The target is thioredoxin-dependent peroxiredoxin.

Target sequence: MTHLKPGDPAPDFTLPRDDGSSFTLSAQRGKRVVIYFYPEDDSGGCTDENIEFSDLSPEFAARGAVLVGISPDEIPSHQKFRAKYGLKVPLAADPGHLAIEGFGLWQMKKLYGREFMGLIRTSFIIGADGKVERIIRATRIKGHAAKMLAALEELGPAA

Starting binder sequence: PSPREIGKRLVKTAVFILKLFLKGEKKKAEKEGAKGTKKLKKYIKDGKFDPKKPNLYMWYVNFVSAVLAIKALDPKNKKDREKVKKILEEIYNL

The two are predicted to dock like this:
């Protein structure tokens, strides 16, 4: 569970993208940013999540939002993942956990009584002013991208 | 095979044995789990898979937990079936 709350300034970061460019959150001022954090390229529900965001990416753009997916995978992994599934969403690489830890998403998880550190799958809507507007943990992957789009629509025009 | 490929095979085996359990095929699920355990031990011994690495540890835990669950639980017990269904959902949502 992230320490961030709606109204908080979102932590800034700069991450490389799979197209060779960089993504800097503070450079996006004036536009909402929808960030989805996912644990791993090309596995189980992560693949379905990225396909759903990719299919809906024109709808996010139509609402004036910048969309970006972030995982701890490196650029070559993102490139293979994009090519395999024809993904059209921007993918940023966070192997150093800069954004993941800044957003408070690298936490102790339990599975069958065993504890391990892992990424808490969470999506954010960051306002045009750089403040957190919505925080939605993806406890169920199916329909999560549509839920994020609905949340963006509920917020109305950027202030 | 690479460590990531071995991890993906472990998850596939975990899902397969959990589904066999839900079909009531506990003995077959146990047999397939034992085959997977033997392969995993060989990969670890040969240095092809290190369960201590953070990303690989999760796949290891998922597989071992599935093997333990199908051995400890009864497919005719409704509570046990619900536990296994929840494990399958958790694997999907990882």
């Amino acid at each position: 569970m992230t320490h961030l709350k709606p109204g908080d300034p979102a932590p800034d970061f700069t991450l490389p993208r799979d197209d060779g460019s960089s993504f800097t959150l503070s450079a996006q001022r004036g536009k909402r940013v929808v960030i989805y954090f996912y644990p791993e390229d090309d596995s189980g529900g992560c693949t379905d999540e990225n396909i759903e965001f990719s299919d809906l990416s024109p709808e996010f753009a139509a609402r004036g939002a910048v969309l970006v997916g972030i995982s701890p995978d490196e650029i070559p992994s993102h490139q293979k993942f994009r090519a395999k599934y024809g993904l059209k969403v921007p993918l940023a690489a966070d192997p150093g956990h800069l954004a993941i830890e800044g957003f408070g998403l690298w936490q102790m998880k339990k599975l069958y009584g065993r504890e391990f550190m892992g990424l808490i799958r969470t999506s954010f809507i960051i306002g045009a002013d750089g403040k957190v507007e919505r925080i939605i943990r993806a406890t169920r992957i199916k329909g999560h991208a549509a839920k994020m789009l609905a949340a963006l629509e509920e917020l109305g025009p950027a202030a | 095979p690479s460590p990531r490929e071995i991890g993906k095979r472990l998850v596939k085996t975990a899902v397969f044995i959990l589904k066999l359990f839900l079909k009531g095929e506990k003995k077959k699920a146990e047999k397939e789990g034992a085959k997977g355990t033997k392969k995993l031990k060989k990969y670890i011994k040969d240095g092809k898979f290190d369960p201590k690495k953070p990303n690989l540890y999760m796949w290891y835990v998922n597989f071992v937990s599935a093997v333990l669950a199908i051995k400890a639980l009864d497919p005719k017990n409704k509570k046990d079936r619900e536990k296994v269904k929840k494990i399958l959902e958790e694997i999907y949502n990882l």

All structures and binding effects described here are predicted by computation, and none has been measured.

Q: The first candidate carries Glu89Asp, in the binder's fourth helix. In which direction, if any, does predicted binding move?

A: Upward: predicted binding improves, and this candidate becomes the current lead. Asp89 forms a salt bridge with the target's Arg140. The starting design cannot be placed reliably on the target, so there are no earlier contacts to compare, and how much the bridge itself contributes is uncertain.

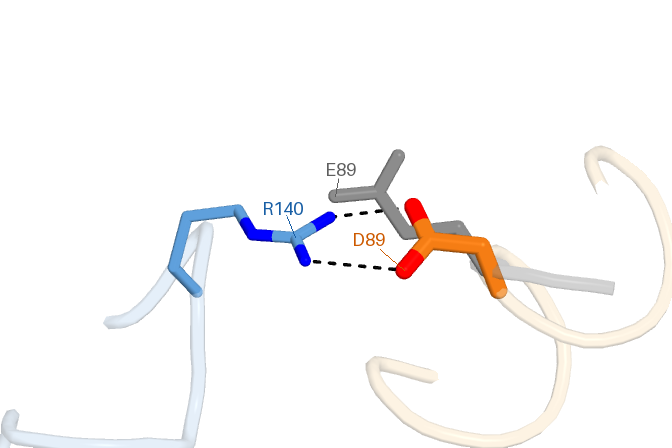
Glu89Asp beside the target's Arg140, with the old side chain in gray, the new one in orange and the target residue in blue. Throughout, dashed lines are the polar contacts of just the one model drawn; only those that persist from model to model count as bonds in the text.

Q: A candidate with Asn62Ile, in the third helix, is predicted to bind about as well as the current lead. True or false?

A: False; it is predicted to bind better, and the mutation is kept. Both side chains rest against the target's Leu111, but hydrophobic isoleucine probably suits that neighbour better than a polar amide does. The backbone of the binder's Leu94 also gains a hydrogen bond to the target's Arg121.

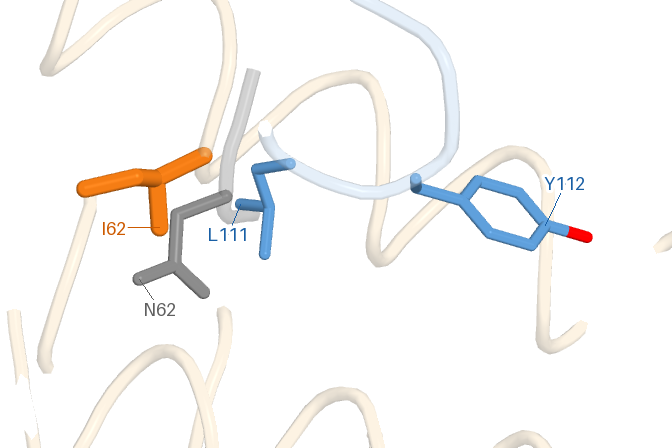
Asn62Ile with the target's Leu111 and Tyr112.

Q: True or false: Tyr92Gln, in the fourth helix, would boost the binder's predicted affinity.

A: False; predicted affinity goes down, and the lead stands. Tyr92 lies against the target's Gly44, Gly45, Asp48 and Ile141 and forms a hydrogen bond with Asp48, whereas glutamine makes no lasting contact. Glycines leave the backbone accessible, and a broad, flat ring probably covers that surface in a way a flexible amide cannot. The binder's Leu94 picks up the target's Phe116 but loses its backbone hydrogen bond to Lys109, and the binder's Asn93 loses contact with the target's Arg140.

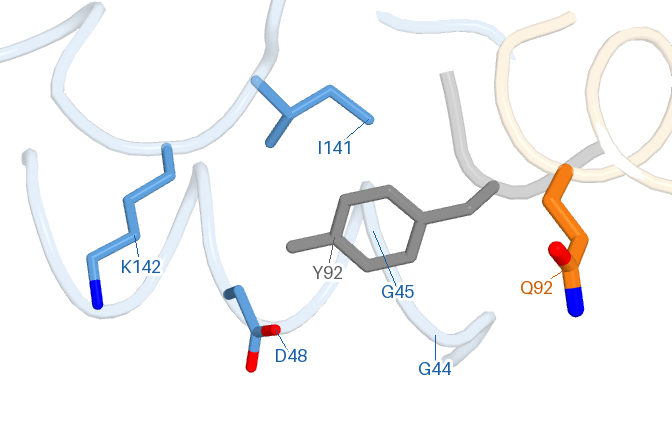
Tyr92Gln with the target's Gly44, Gly45, Asp48, Ile141 and Lys142.

Q: After Arg4Tyr, in the first helix, how well is this binder expected to bind?

A: Probably about as well as before, so Arg4 stays. The arginine makes a salt bridge with the target's Asp73, touches Pro72 and donates a hydrogen bond to the backbone of Pro39. Tyrosine keeps none of this. A new hydrogen bond from the binder's Trp59 to the target's Glu40 may compensate, or the arginine's contacts may simply be worth little.

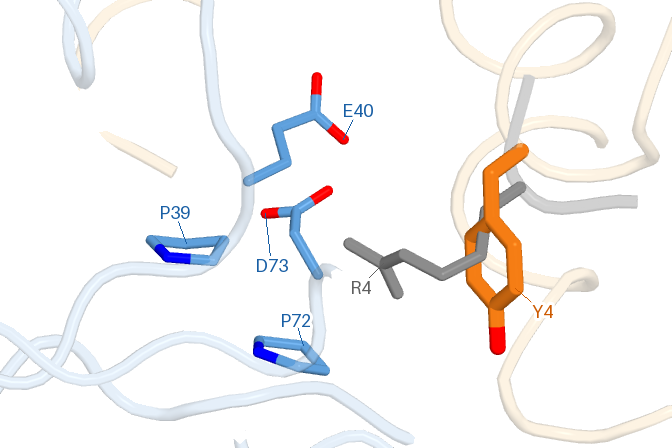
Arg4Tyr with the target's Pro39, Glu40, Pro72 and Asp73.

Q: For Trp59His, in the third helix, what is the direction of any change in modelled binding?

A: Upward: modelled binding improves, and His59 joins the lead. Tryptophan only leans on the target's Glu40, while histidine keeps that contact and adds a hydrogen bond. A smaller, more polar ring is plausibly a better partner for a carboxylate. Meanwhile, the binder's Leu94 gains contact with the target's Phe116 and gives up its backbone hydrogen bond to Arg121.

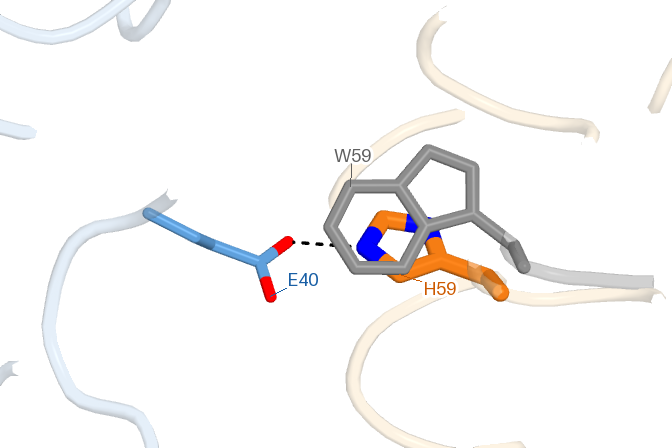
Trp59His beside the target's Glu40.

Q: The candidate with Ile87Val, in the fourth helix, and the current lead have about equal predicted affinity. True or false?

A: True, the two are computed to bind about equally, and the lead is unchanged. Valine is one carbon smaller but still reaches the target's Tyr112, as isoleucine does, which may be why the trim makes little difference.

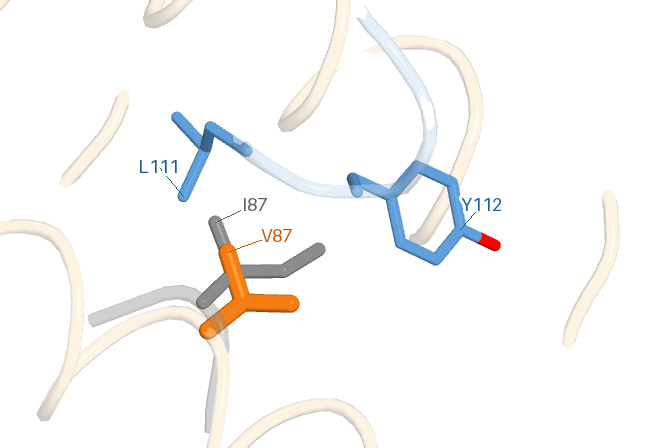
Ile87Val with the target's Leu111 and Tyr112.

Q: True or false: Ile87Leu, at the same position, would raise the computed affinity.

A: True, computed affinity goes up, and Leu87 is carried forward. Isoleucine touches the target's Tyr112, while leucine touches both Tyr112 and Leu111. The binder's Val61 also comes into contact with that same target leucine. Isoleucine and leucine are the same size, so the gain probably comes from shape: branching farther from the backbone seems to fit this hydrophobic patch better.

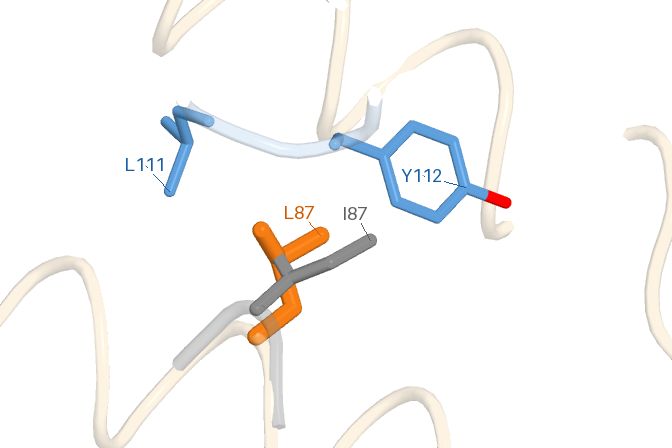
Ile87Leu with the target's Leu111 and Tyr112.

Q: Asp89Glu restores the starting residue in the fourth helix. How well is this candidate predicted to bind?

A: Probably about as well as the current lead, which retains Asp89. The longer glutamate only grazes the target's Arg140 instead of forming a salt bridge, and the binder's Asn93 loses contact with that arginine too. These losses do not explain the level result. Perhaps the bridge matters less now that other parts of the interface have improved.

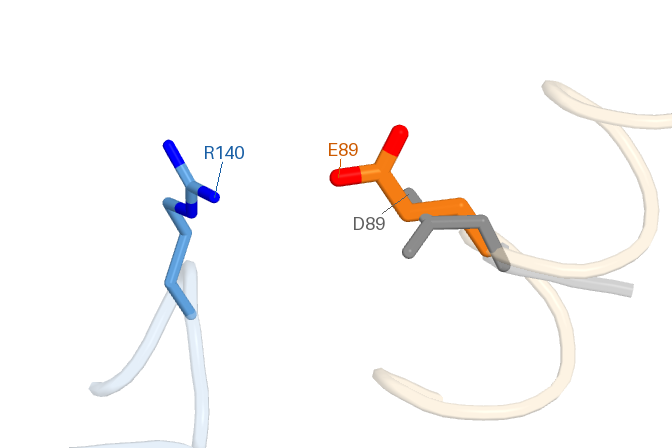
Asp89Glu beside the target's Arg140.

Q: Which way, if at all, does Leu68Phe, in the third helix, shift predicted binding?

A: Neither way; predicted binding holds level, and the mutation is set aside. Leucine just brushes the target's Tyr112 and Arg114, while phenylalanine settles against Tyr112. The binder's Val64 gains contact with the target's Arg114, but the binder's Glu90 parts from the target's Leu111. The changes appear to amount to an even trade.

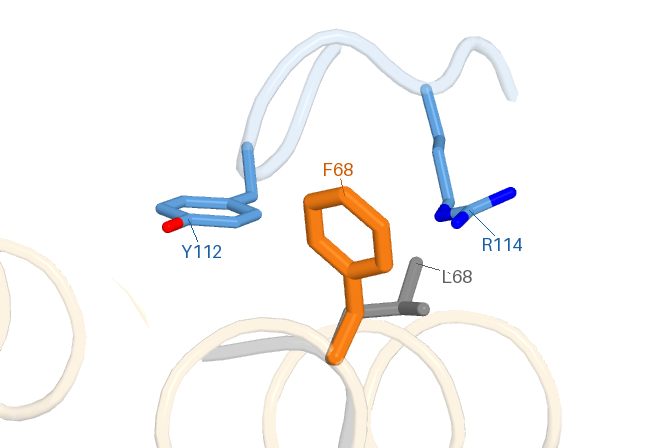
Leu68Phe with the target's Tyr112 and Arg114.

Q: Ser65Ile, in the third helix, leaves modelled binding about equal to that of the current lead. True or false?

A: False; the candidate is modelled to bind worse, so Ser65 remains. Serine sits against the target's Tyr112, and isoleucine extends to Leu111 and Arg114 as well. However, the binder's Val61 and Ala69 lose their respective contacts with the target's Leu111 and Tyr112. The bulkier side chain probably makes its own contacts at the cost of holding its neighbours away.

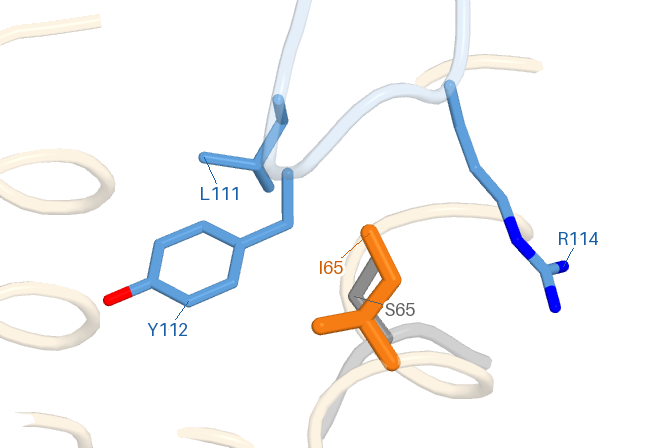
Ser65Ile with the target's Leu111, Tyr112 and Arg114.

Q: True or false: Ala69Leu, one turn farther along the third helix, would strengthen predicted binding.

A: False; predicted affinity falls, and the lead keeps alanine. Either residue touches the target's Tyr112, but with leucine the binder's Ser65 no longer does, which suggests crowding. In the first helix, the binder's Lys8 gains a hydrogen bond to the target's Ser77, while the binder's Lys12 comes close to the target's Lys84, a potentially repulsive pairing.

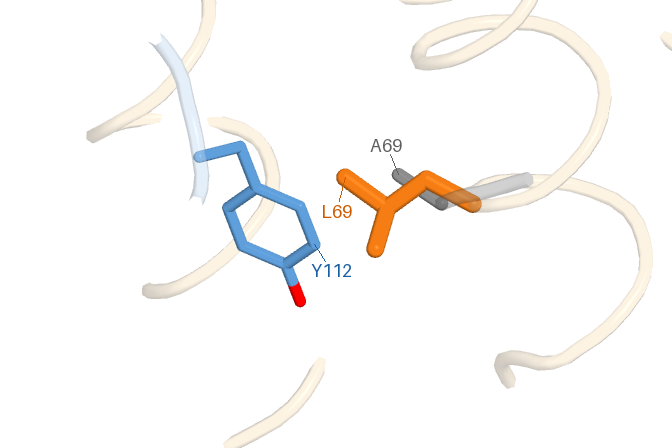
Ala69Leu beside the target's Tyr112.

Q: With Ala69Glu instead, how well is the binder expected to hold the target?

A: Probably less well than before, and the lead again stands. Glutamate keeps the contact with the target's Tyr112, but the binder's Ser65 leaves that ring and forms a hydrogen bond with the target's Arg114. The binder's Lys12 again approaches the target's Lys84. Since a hydrophobic and a charged replacement disturb the same contacts, size is the likelier problem.

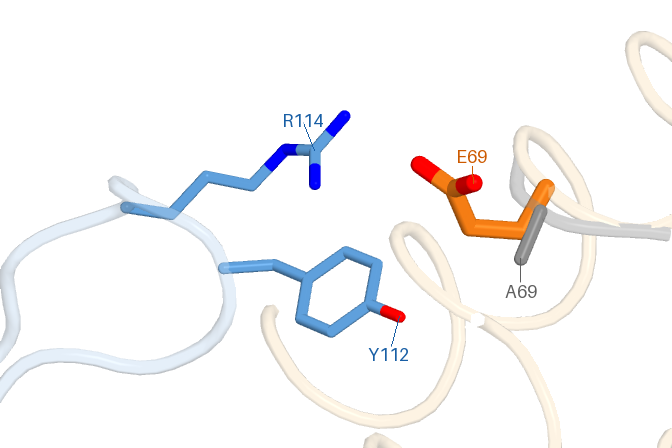
Ala69Glu with the target's Tyr112 and Arg114.

Q: For Tyr92Lys, in the fourth helix, in which direction does computed binding change, if it does?

A: Downward: computed binding deteriorates, so Tyr92 is retained. Lysine only skims the target's Gly45, Arg121 and Ile141. It loses the ring's close fit and the hydrogen bond to the target's Asp48, and forms no salt bridge in return. The backbone of the binder's Leu94 regains its hydrogen bond to the target's Arg121, apparently too little to compensate. As with glutamine, a flexible polar chain seems a poor substitute for the ring.

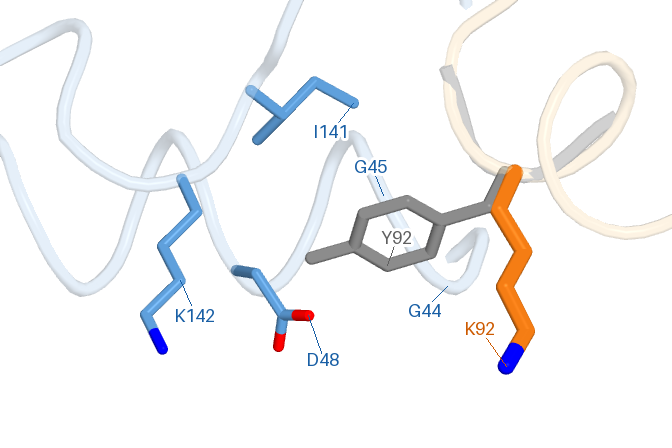
Tyr92Lys with the target's Gly44, Gly45, Asp48, Ile141 and Lys142.

Q: A candidate with Asn93Glu, in the fourth helix, roughly matches the current lead in predicted binding. True or false?

A: True, they are predicted to bind about equally, and Asn93 stays. Both residues touch the target's Arg140 and form a hydrogen bond with the backbone of Ile141. Glutamate adds a salt bridge to the former and closer contact with the latter, yet brings no clear benefit. The cost of drawing charged groups out of water may offset their attraction.

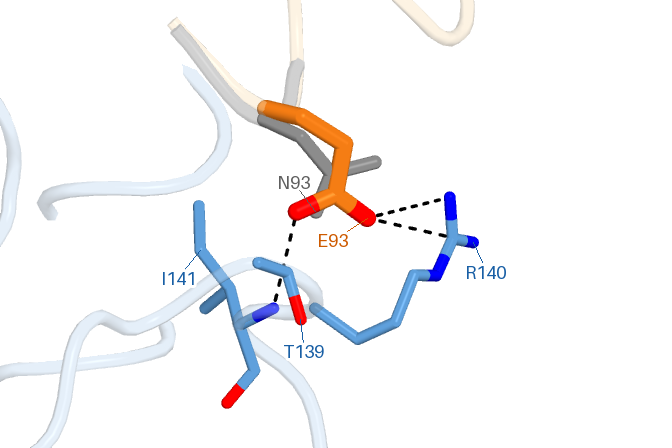
Asn93Glu with the target's Thr139, Arg140 and Ile141.

Q: True or false: His59Arg, in the third helix, would boost modelled affinity.

A: False; modelled affinity goes down, and the lead keeps His59. Arginine replaces the hydrogen bond to the target's Glu40 with a salt bridge, so the contacts alone do not explain the decline. Histidine outperforms both tryptophan and arginine here, which suggests that a compact side chain fits best.

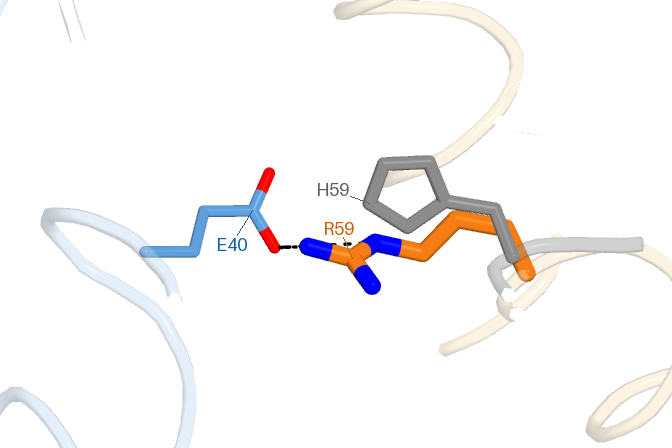
His59Arg beside the target's Glu40.

Q: After Leu68Asp, in the third helix, how well is this binder predicted to bind?

A: Probably better than before, and the candidate becomes the current lead. Where leucine hardly reaches the target's Tyr112 and Arg114, aspartate forms a salt bridge with Arg114. The binder's Val64 also meets that arginine, and the binder's Glu90 loses contact with the target's Leu111. Both shifts also accompany Leu68Phe, which brings no gain, so the charge pairing is the likelier cause.

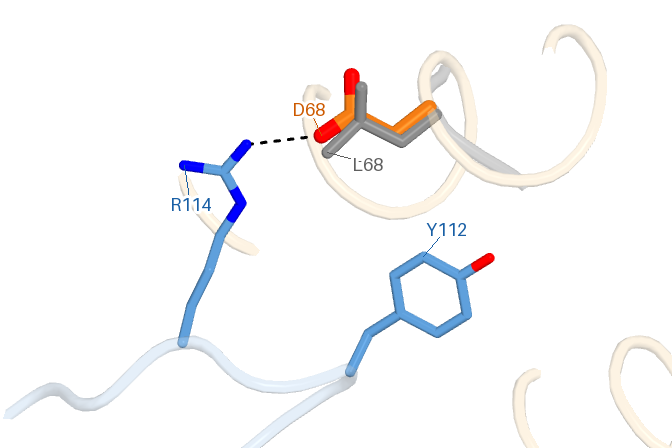
Leu68Asp with the target's Tyr112 and Arg114.

Q: Ala69Leu is now made in the lead that carries Asp68. What is the direction of any change in predicted binding?

A: Downward, and by a large margin. Leucine still touches the target's Tyr112, as alanine does, but this time the binder's Leu87 loses its contact with that ring. Extra bulk at position 69 again appears to disrupt the fit around the tyrosine, and the mutation is not kept.

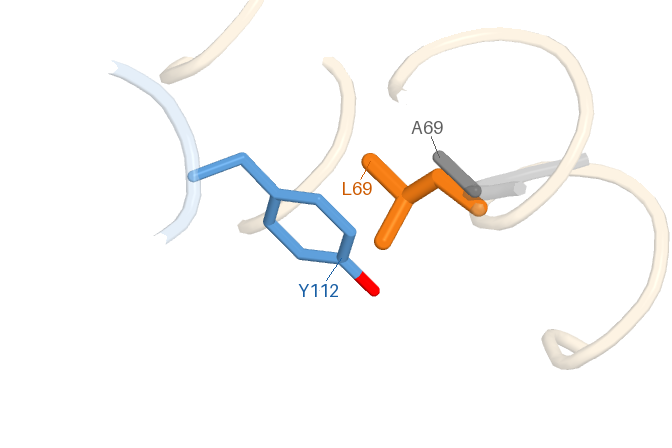
Ala69Leu beside the target's Tyr112.

The best design overall combines Trp59His, Asn62Ile, Leu68Asp, Ile87Leu and Glu89Asp. It is predicted to bind far better than the starting design, with a confidently modelled interface.

Final binder sequence: PSPREIGKRLVKTAVFILKLFLKGEKKKAEKEGAKGTKKLKKYIKDGKFDPKKPNLYMHYVIFVSAVDAIKALDPKNKKDREKVKKLLDEIYNL

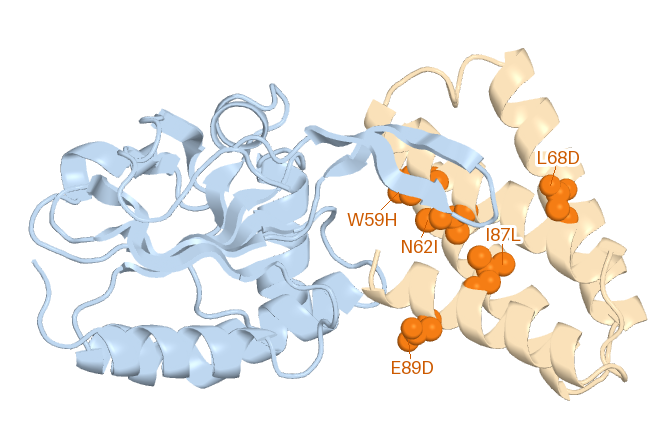
The whole final complex, with the target in pale blue, the binder in pale orange and the side chains that differ from the start as orange spheres.

The predictions favor a binder that fits closely around the target's Leu111, Tyr112 and Phe116. The binder's Val61, Ile62, Leu87 and Ile91 surround the leucine, with isoleucine preferred to asparagine at 62 and leucine to isoleucine at 87. Its Tyr57, Met58, Val61 and Leu94 cover the phenylalanine. Against the tyrosine, the predictions favor Leu87 together with small side chains, serine at 65 and alanine at 69.

Elsewhere, they favor tyrosine at binder position 92, lying over the target's Gly44 and Gly45 and bonding to Asp48. They also favor a compact hydrogen-bonding histidine at 59 for the target's Glu40, and aspartate at 68 for the target's Arg114. Aspartate at 89, facing the target's Arg140, helps the starting design but matters less in a later lead, and binder positions 4 and 93 tolerate the replacements tried.

The changes to avoid, by these predictions, are added bulk at binder positions 65 and 69, a large side chain at 59, and a flexible polar chain in place of the ring at 92. An extra contact or salt bridge does not by itself ensure better predicted binding, especially when neighbouring residues lose their own contacts.